Side-chain swaps in a nanobody against a helix-turn-helix protein

The target is a DNA-binding protein from metagenomes that contains a helix-turn-helix domain.

Target sequence, possibly a single domain: MTDEVKITRQRGGNHHPLSVRLFILEHLESVGEDYIASMHRAFKDALDRVALEKGRRRRYHKPRYHSFEVKVNMLAREGLVEFTGREEESDRHQFDNWPVKPLRRYYRLK

Starting nanobody, numbered sequentially along the chain: QVQLVETGGGLVQPGGSLRLSCTASGFTFSNHLVTWYRQAPGKQRELVAVIYRIPSRANYTDSVRGRFTISRDNTKNMVYLQMNSLKPEDTAVYYCNVGLLNSWGQGTQVTVSS

Predicted structure:
């Protein structure tokens, strides 16, 4: 049995066509800096656009926020992205009376 | 259908150099980031280098920084990985990839051995 078939090793299954890590890199190249939740939303939108372009009846399965966050942190550990030092209060819960507001922490290509 | 072809691998001694090339059919590189990955036996494929759409902008994982250089020639639709000061741990099959596509070529074998 020849092993030439094994040379076509692919990234995991084809659940969706986009690499999360490469999307983050390309996205930050385009926008300069962004925070994780915003990049996550942009990724999910990109998956929907690709599904529409391919004429798929079903939308791709999307990563959860924490799974996406792990990829940003991996890129930072690898020296490819960095925290910019910029933080913003989230405006998502402006009227919820909760004393702690989440912070948006911005990343950029390193 | 995008098809990627990597060439330039081979057997070299530690401290040696190799230059890998990546060509593609069915598209042009100029509007996409391009990456090099590698996969050693029994390990997962890992990112090595990226060249962005902005000219001359490149980045590397720490394991190869200072030793490897990625470059592109958009007029020839080519991307290169210059590999200097090679170490046994650089032994792997090397793959290029374009943009965000989940499509891979056969790769090119690099073996660094005394």

All structures and binding effects here are computed predictions, not experimental measurements.

1. Binder Y52 and R57, both in CDR2, lie against target L109, and Y52 also meets target L25 and E29. Should we worry that Y52M/R57I might harm binding? Yes, binding is predicted to worsen greatly, and no reliable complex emerges. Losing the ring or the long arginine may leave this largely hydrophobic patch poorly covered, but the two swaps cannot be judged separately.

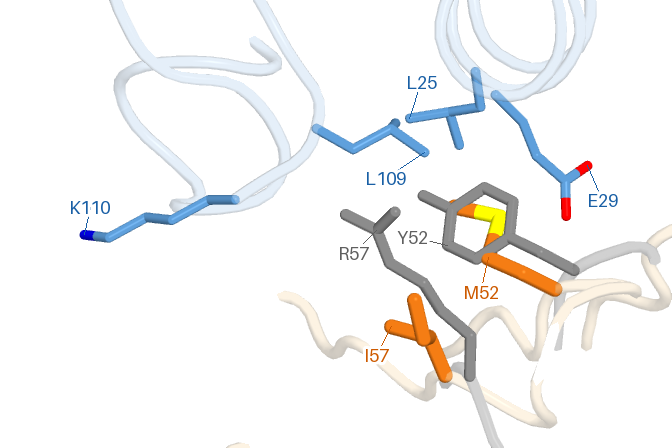
Y52M/R57I near target L25, E29, L109 and K110, with old side chains gray, new ones orange and target residues blue. Only one of the repeated predictions is pictured each time, with dashes for its possible hydrogen bonds; the description keeps to bonds found in a majority of the models.

2. Binder R53 in CDR2 touches target E26, forms a salt bridge and a backbone hydrogen bond with E29, and hydrogen-bonds to S30. In CDR3, binder L100 rests on target L18, L22, F23 and E26. What would you anticipate from R53K/L100V? A predicted improvement, so both swaps are carried forward. K53 retains only its contact and backbone bond with E29. V100 gives up target L18 but gains a backbone-to-backbone hydrogen bond with S19. The smaller valine may let the loop settle closer, though neither swap is tested alone.

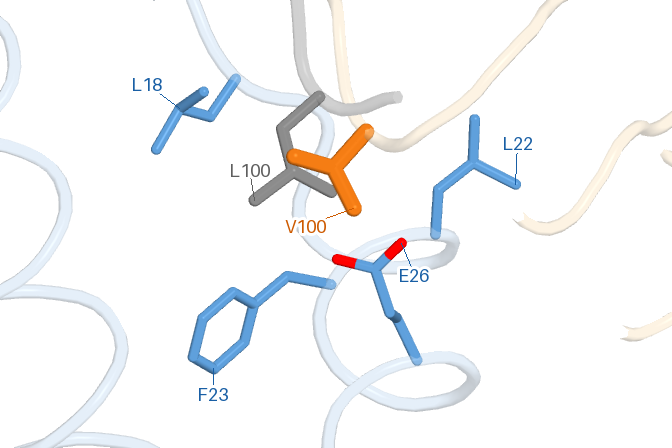
L100V beside target L18, L22, F23 and E26.

3. Binder R57 meets target L109, while binder N59 touches target L80 and hydrogen-bonds to the backbone of K110. Does R57F/N59Y raise, lower or preserve binding? It lowers predicted binding sharply, leaving no dependable pose. Aromatic rings can suit leucine surfaces, but these may be too bulky, or may sacrifice the bond to K110.

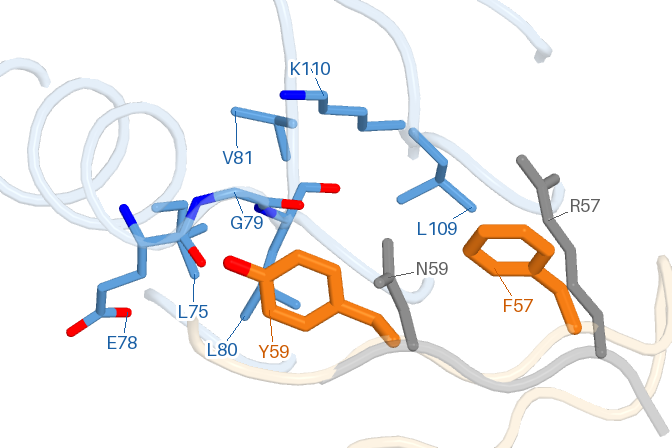
R57F/N59Y laid onto the earlier design's pose, near target L80, L109 and K110.

4. Binder L33 in CDR1 contacts target L25 and E26, and binder V50 in CDR2 also meets L25. Binder V100 sits against target L22, F23 and E26 and bonds to the S19 backbone. How does L33Y/V50I/V100Y change affinity? It probably lowers it greatly, as the model cannot place the binder with confidence. Every swap adds bulk against the same target helix, so crowding is a plausible cause.

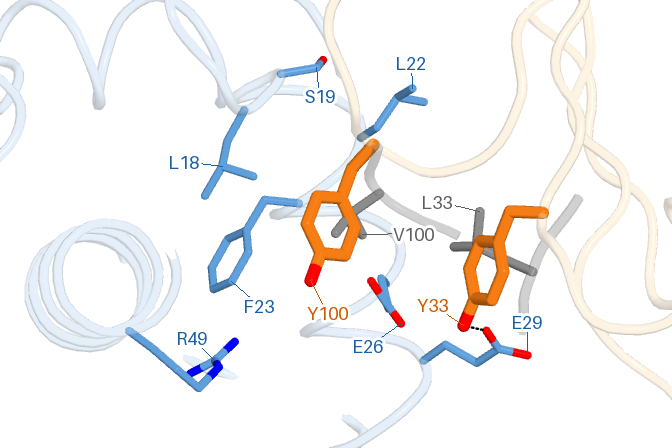
L33Y and V100Y near target L18, S19, L22, F23, E26 and E29.

5. Binder G26 in CDR1 has no lasting contact with the target, whereas binder Y52 covers target L25, E29 and L109. Is G26H/Y52Q enhancing, neutral or detrimental? It is predicted to be strongly detrimental, with no trustworthy binding arrangement. Glutamine may be a poor substitute for a flat ring against the leucines, although replacing glycine could also strain CDR1.

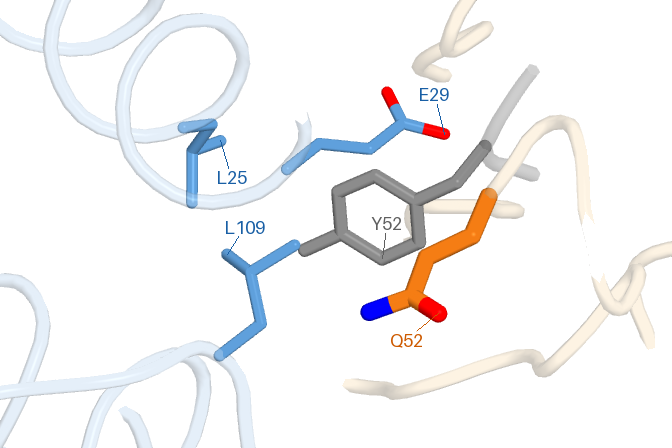
Y52Q beside target L25, E29 and L109.

6. Binder I54 in CDR2 only grazes target E29. Is there reason to fear that I54M will weaken binding? No, predicted binding stays about the same, and the swap is not kept. M54 makes a backbone hydrogen bond to E29, which needs no particular side chain and may explain the tolerance.

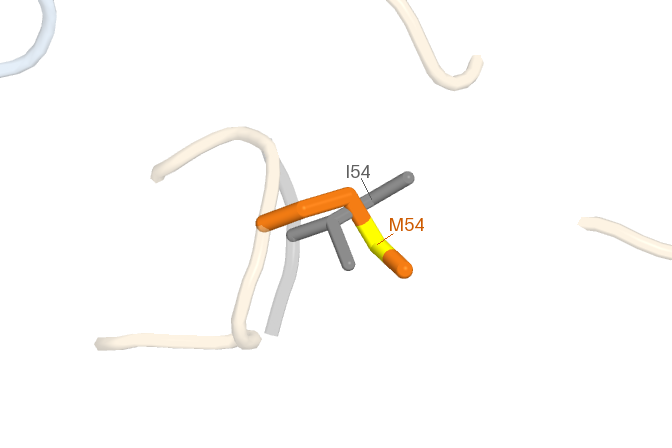
I54M, with no target residue close enough to be drawn.

7. Binder Y52 lies across target L25, E29 and L109. If you tried Y52F, what would you expect? A decline in predicted binding, so tyrosine stays. F52 touches the same target residues, and the contacts therefore do not explain the loss. The missing hydroxyl might matter beside the acidic E29, but no hydrogen bond from it is seen.

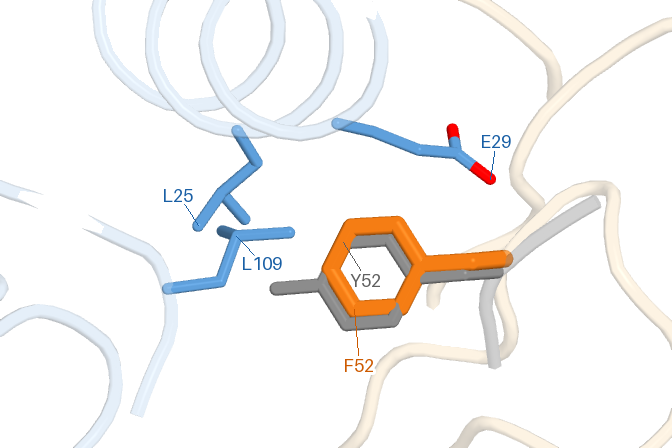
Y52F beside target L25, E29 and L109.

8. In CDR1, binder H32 brushes target E26 and binder T35 touches target L22. Binder N59 meets target L80 and bonds to the K110 backbone. Would H32E/T35V/N59H raise, lower or preserve binding? It lowers it greatly in the prediction, and the pose shifts. V35 still touches L22, and H59 keeps the old contacts while also lying against target L109 and K110. Binder K53 even gains a salt bridge to target E26, and binder V100 reaches target L18. However, E32 puts a negative charge close to E26, and that repulsion may outweigh the gains, though the swap is not isolated.

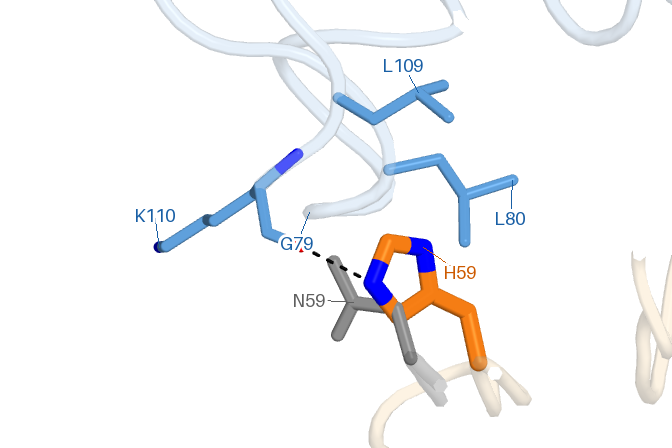
N59H beside target G79, L80, L109 and K110.

9. Binder L33 rests against target L25 and E26. What does L33M do to affinity? It probably raises it, and this candidate becomes the best design so far. M33 keeps those contacts and also reaches target L22. Its flexible, unbranched side chain seems to fit along the hydrophobic helix face better than leucine does.

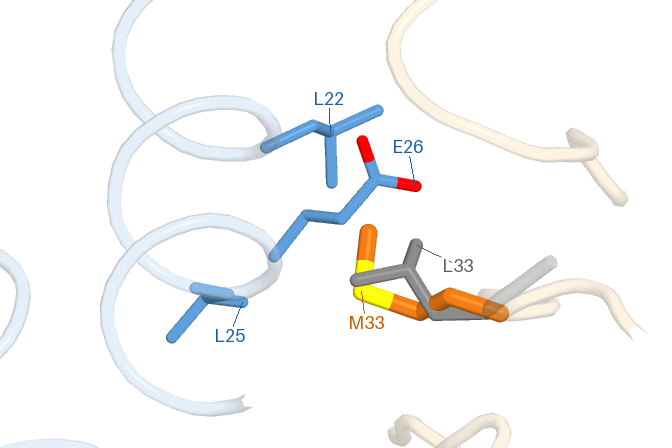
L33M beside target L22, L25 and E26.

10. Binder Y52 covers target L25, E29 and L109, and binder V100 meets target S19, L22, F23 and E26. Next to it in CDR3, L101 skims target P17, S19 and L22. How would you classify Y52W/V100L/L101F? As severely detrimental in the prediction, which finds no convincing pose. Each side chain grows, and the added volume may not fit. Leucine at 100 docks in the starting design, so it is unlikely to be the whole cause.

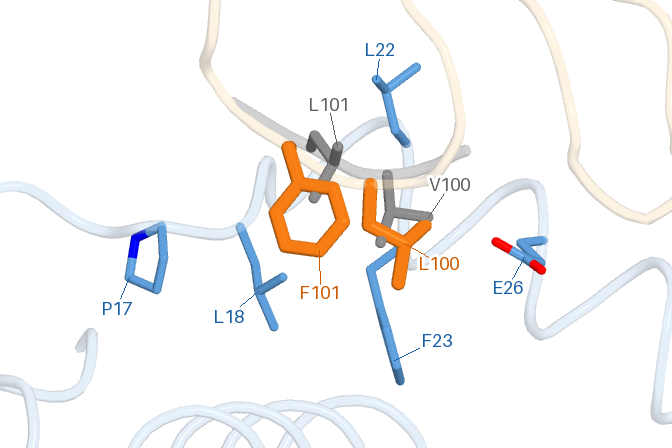
V100L and L101F near target P17, L18, L22, F23 and E26.

11. Binder H32 now has no steady target contact, and binder Y52 lies on target L25, E29 and L109. Binder I54 touches target E29 and makes a backbone hydrogen bond to it. Should H32N/Y52F/I54K worry us? No, it seems to leave predicted binding about where it was, and it is not adopted. N32 stays clear of the target, F52 keeps the ring's contacts, and K54 only brushes E29. Since Y52F alone is unfavorable in candidate 7, either its cost depends on context or another swap offsets it.

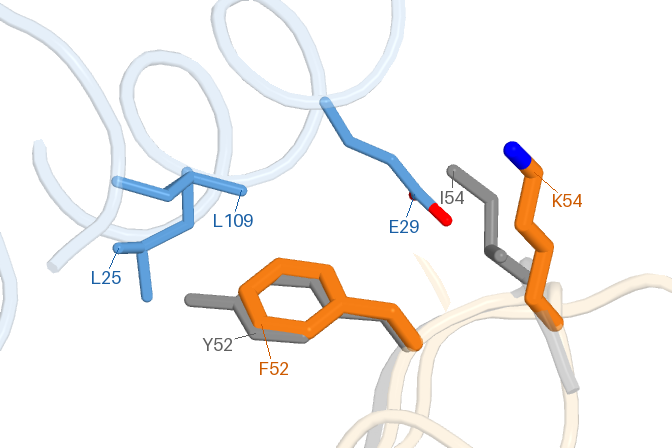
Y52F and I54K near target L25, E29 and L109.

12. Binder F29 in CDR1 makes no persistent target contact. Binder I54 touches and bonds to target E29, and binder L101 lightly meets target P17, S19 and L22. What outcome would you anticipate for F29V/I54K/L101D? An improvement in computed binding, and all three swaps are carried forward. V29 remains off the interface, K54 keeps the backbone bond, and D101 stays peripheral, while binder K53 gains contact with target E26. Extra positive charge near the target's glutamates may help, as may a polar residue at the edge, but no single swap can take the credit.

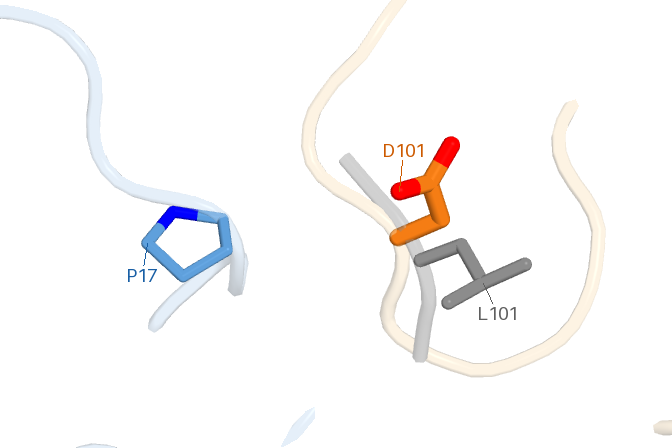
L101D beside target P17.

13. Binder Y52 still spans target L25, E29 and L109. Does Y52H raise, lower or preserve binding? It roughly preserves predicted binding, and tyrosine is retained. H52 touches the same residues, but the pose moves. Binder R57 gains a salt bridge to target E29, and binder N59 reaches target L109. Meanwhile binder M33, Y37 and K53 lose contact with target L25, L22 and E26, respectively. A smaller polar ring appears workable, with gains and losses perhaps cancelling.

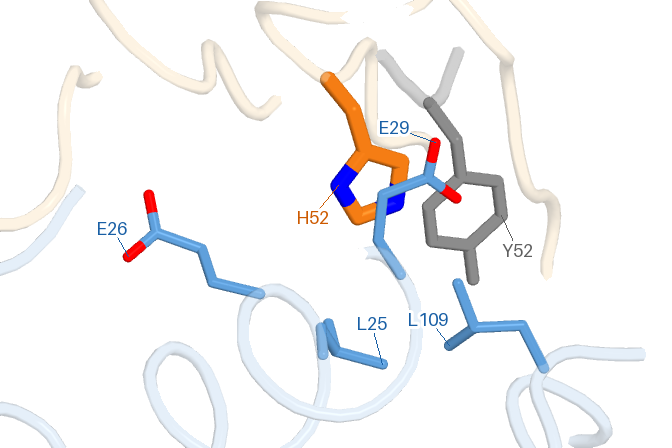
Y52H beside target L25, E26, E29 and L109.

14. Binder Y52 meets target L25, E29 and L109, binder R57 also meets L109, and binder V100 nestles against target S19, L22, F23 and E26. How does Y52R/R57P/V100W affect affinity? It probably reduces it drastically, since no credible complex is predicted. Arginine removes the ring, proline restricts the CDR2 backbone, and tryptophan may overfill the space that valine occupies. Any of these could be responsible.

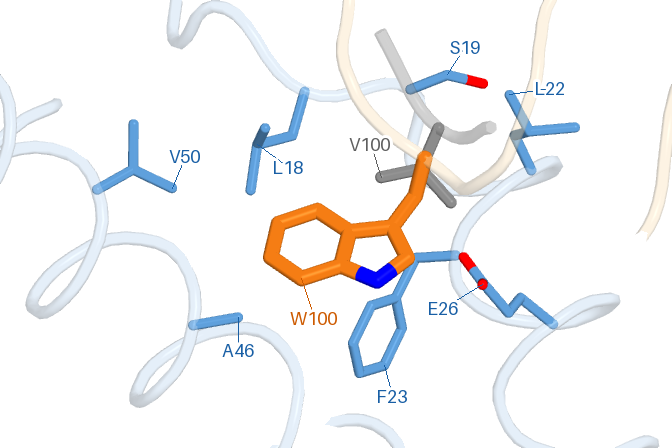
V100W near target L18, S19, L22, F23 and E26.

15. Binder M33 contacts target L22, L25 and E26, binder Y52 contacts target L25, E29 and L109, and binder D101 grazes target P17, S19 and L22. Is M33L/Y52F/D101L enhancing, neutral or detrimental? Strongly detrimental, according to the prediction. L33 no longer reaches L22, F52 keeps the ring's contacts, and L101 touches target V5 instead. Binder K53 also loses target E26, and binder K54 loses its backbone bond to target E29. Several modest losses may be adding up.

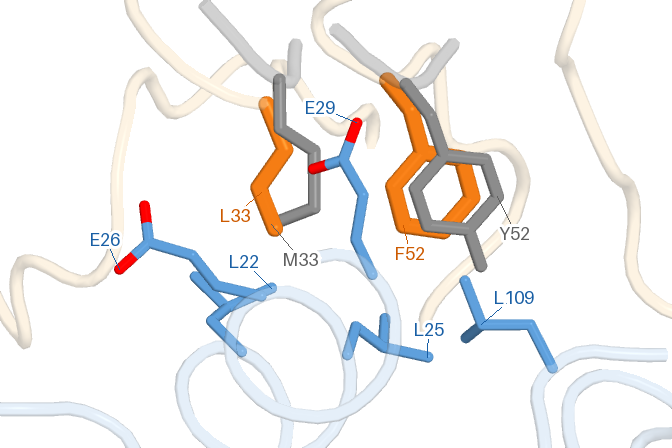
M33L and Y52F near target L22, L25, E26, E29 and L109.

16. Binder M33 lies along target L22, L25 and E26. Should we be concerned about M33L on its own? Yes, binding is predicted to worsen, so methionine stays. L33 touches only E26, and binder K53 loses its contact with that residue. A new hydrogen bond from binder N59 to the backbone of target G79 does not make up the difference. Together with candidate 9, this suggests that methionine's reach to the target's leucines matters.

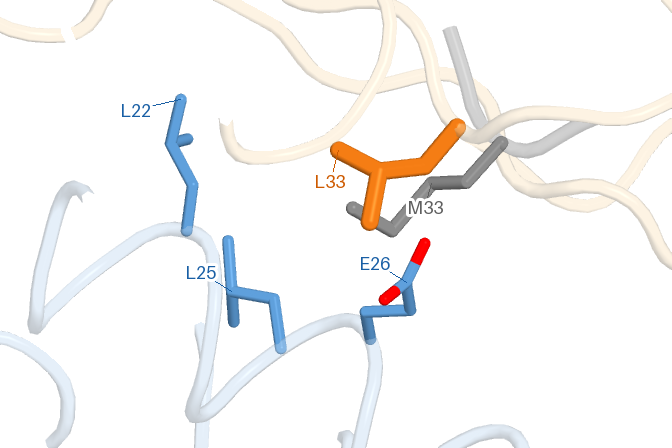
M33L beside target L22, L25 and E26.

17. Binder M33 and Y52 both touch target L25, with M33 also on target L22 and E26, and Y52 on target E29 and L109. What would you expect of M33R/Y52M? A steep predicted decline, with no well-defined pose. Arginine could in principle pair with E26, but it would bring a charge onto the leucines just as position 52 loses its ring. Either change may be to blame.

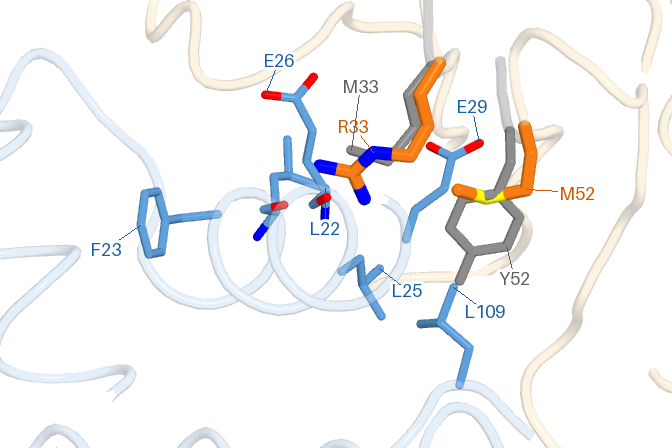
M33R/Y52M laid onto the earlier design's pose, near target L22, L25, E26, E29 and L109.

18. Binder N59 touches target L80 and bonds to the K110 backbone. In CDR3, G99 skims target L22 and E26, while N102 hydrogen-bonds to the backbones of target H16 and P17 and lies against P17, L18 and S19. Does N59P/G99Y/N102D raise, lower or preserve binding? It lowers predicted binding greatly, and the binder finds no reliable placement. Proline and aspartate lack asparagine's side-chain hydrogen-bond donor, and tyrosine may not fit where glycine sits. Their separate effects are unknown.

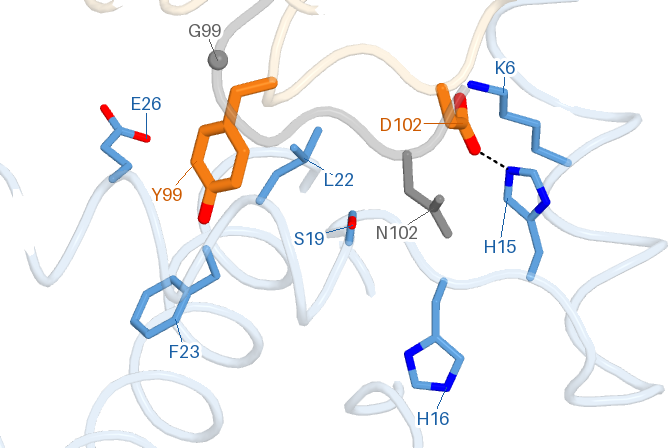
G99Y and N102D near target H15, H16, S19, L22, F23 and E26.

The best design overall is candidate 12, which carries F29V/L33M/R53K/I54K/L100V/L101D. It is predicted to bind far better than the starting nanobody, with a confidently modelled interface.

Final sequence: QVQLVETGGGLVQPGGSLRLSCTASGFTVSNHMVTWYRQAPGKQRELVAVIYKKPSRANYTDSVRGRFTISRDNTKNMVYLQMNSLKPEDTAVYYCNVGVDNSWGQGTQVTVSS

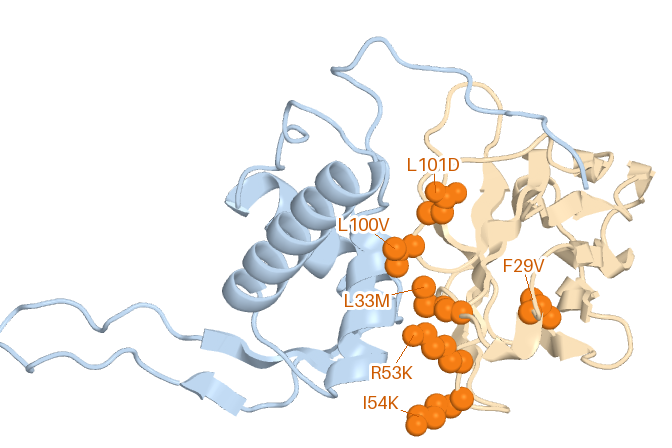
The final complex, with the target pale blue, the binder pale orange and side chains that differ from the start as orange spheres.

The predictions favor a binder that covers target L22, F23, L25 and L109 with closely fitting side chains. The clearest preference is for flexible, hydrophobic methionine at binder position 33. Position 52 is best served by tyrosine, with histidine tolerated and phenylalanine sometimes costly. The small valine at 100 and the lysines at 53 and 54, near target E26 and E29, also belong to the best design, although they arrive in combination with other swaps.

Around this core, the modelled interface retains binder R57 against target L109, and asparagines at 59 and 102 that hydrogen-bond to the target's backbone. The binder's framework contributes too, with Y37 on target L22, and L47 and T61 on target L80.

The predictions discourage large aromatics at 33, 99 or 100, loss of the ring at 52, proline at 57 or 59, and an acidic residue beside target E26. These cautions come from combined swaps, so they are less certain than the single-swap results at 33 and 52.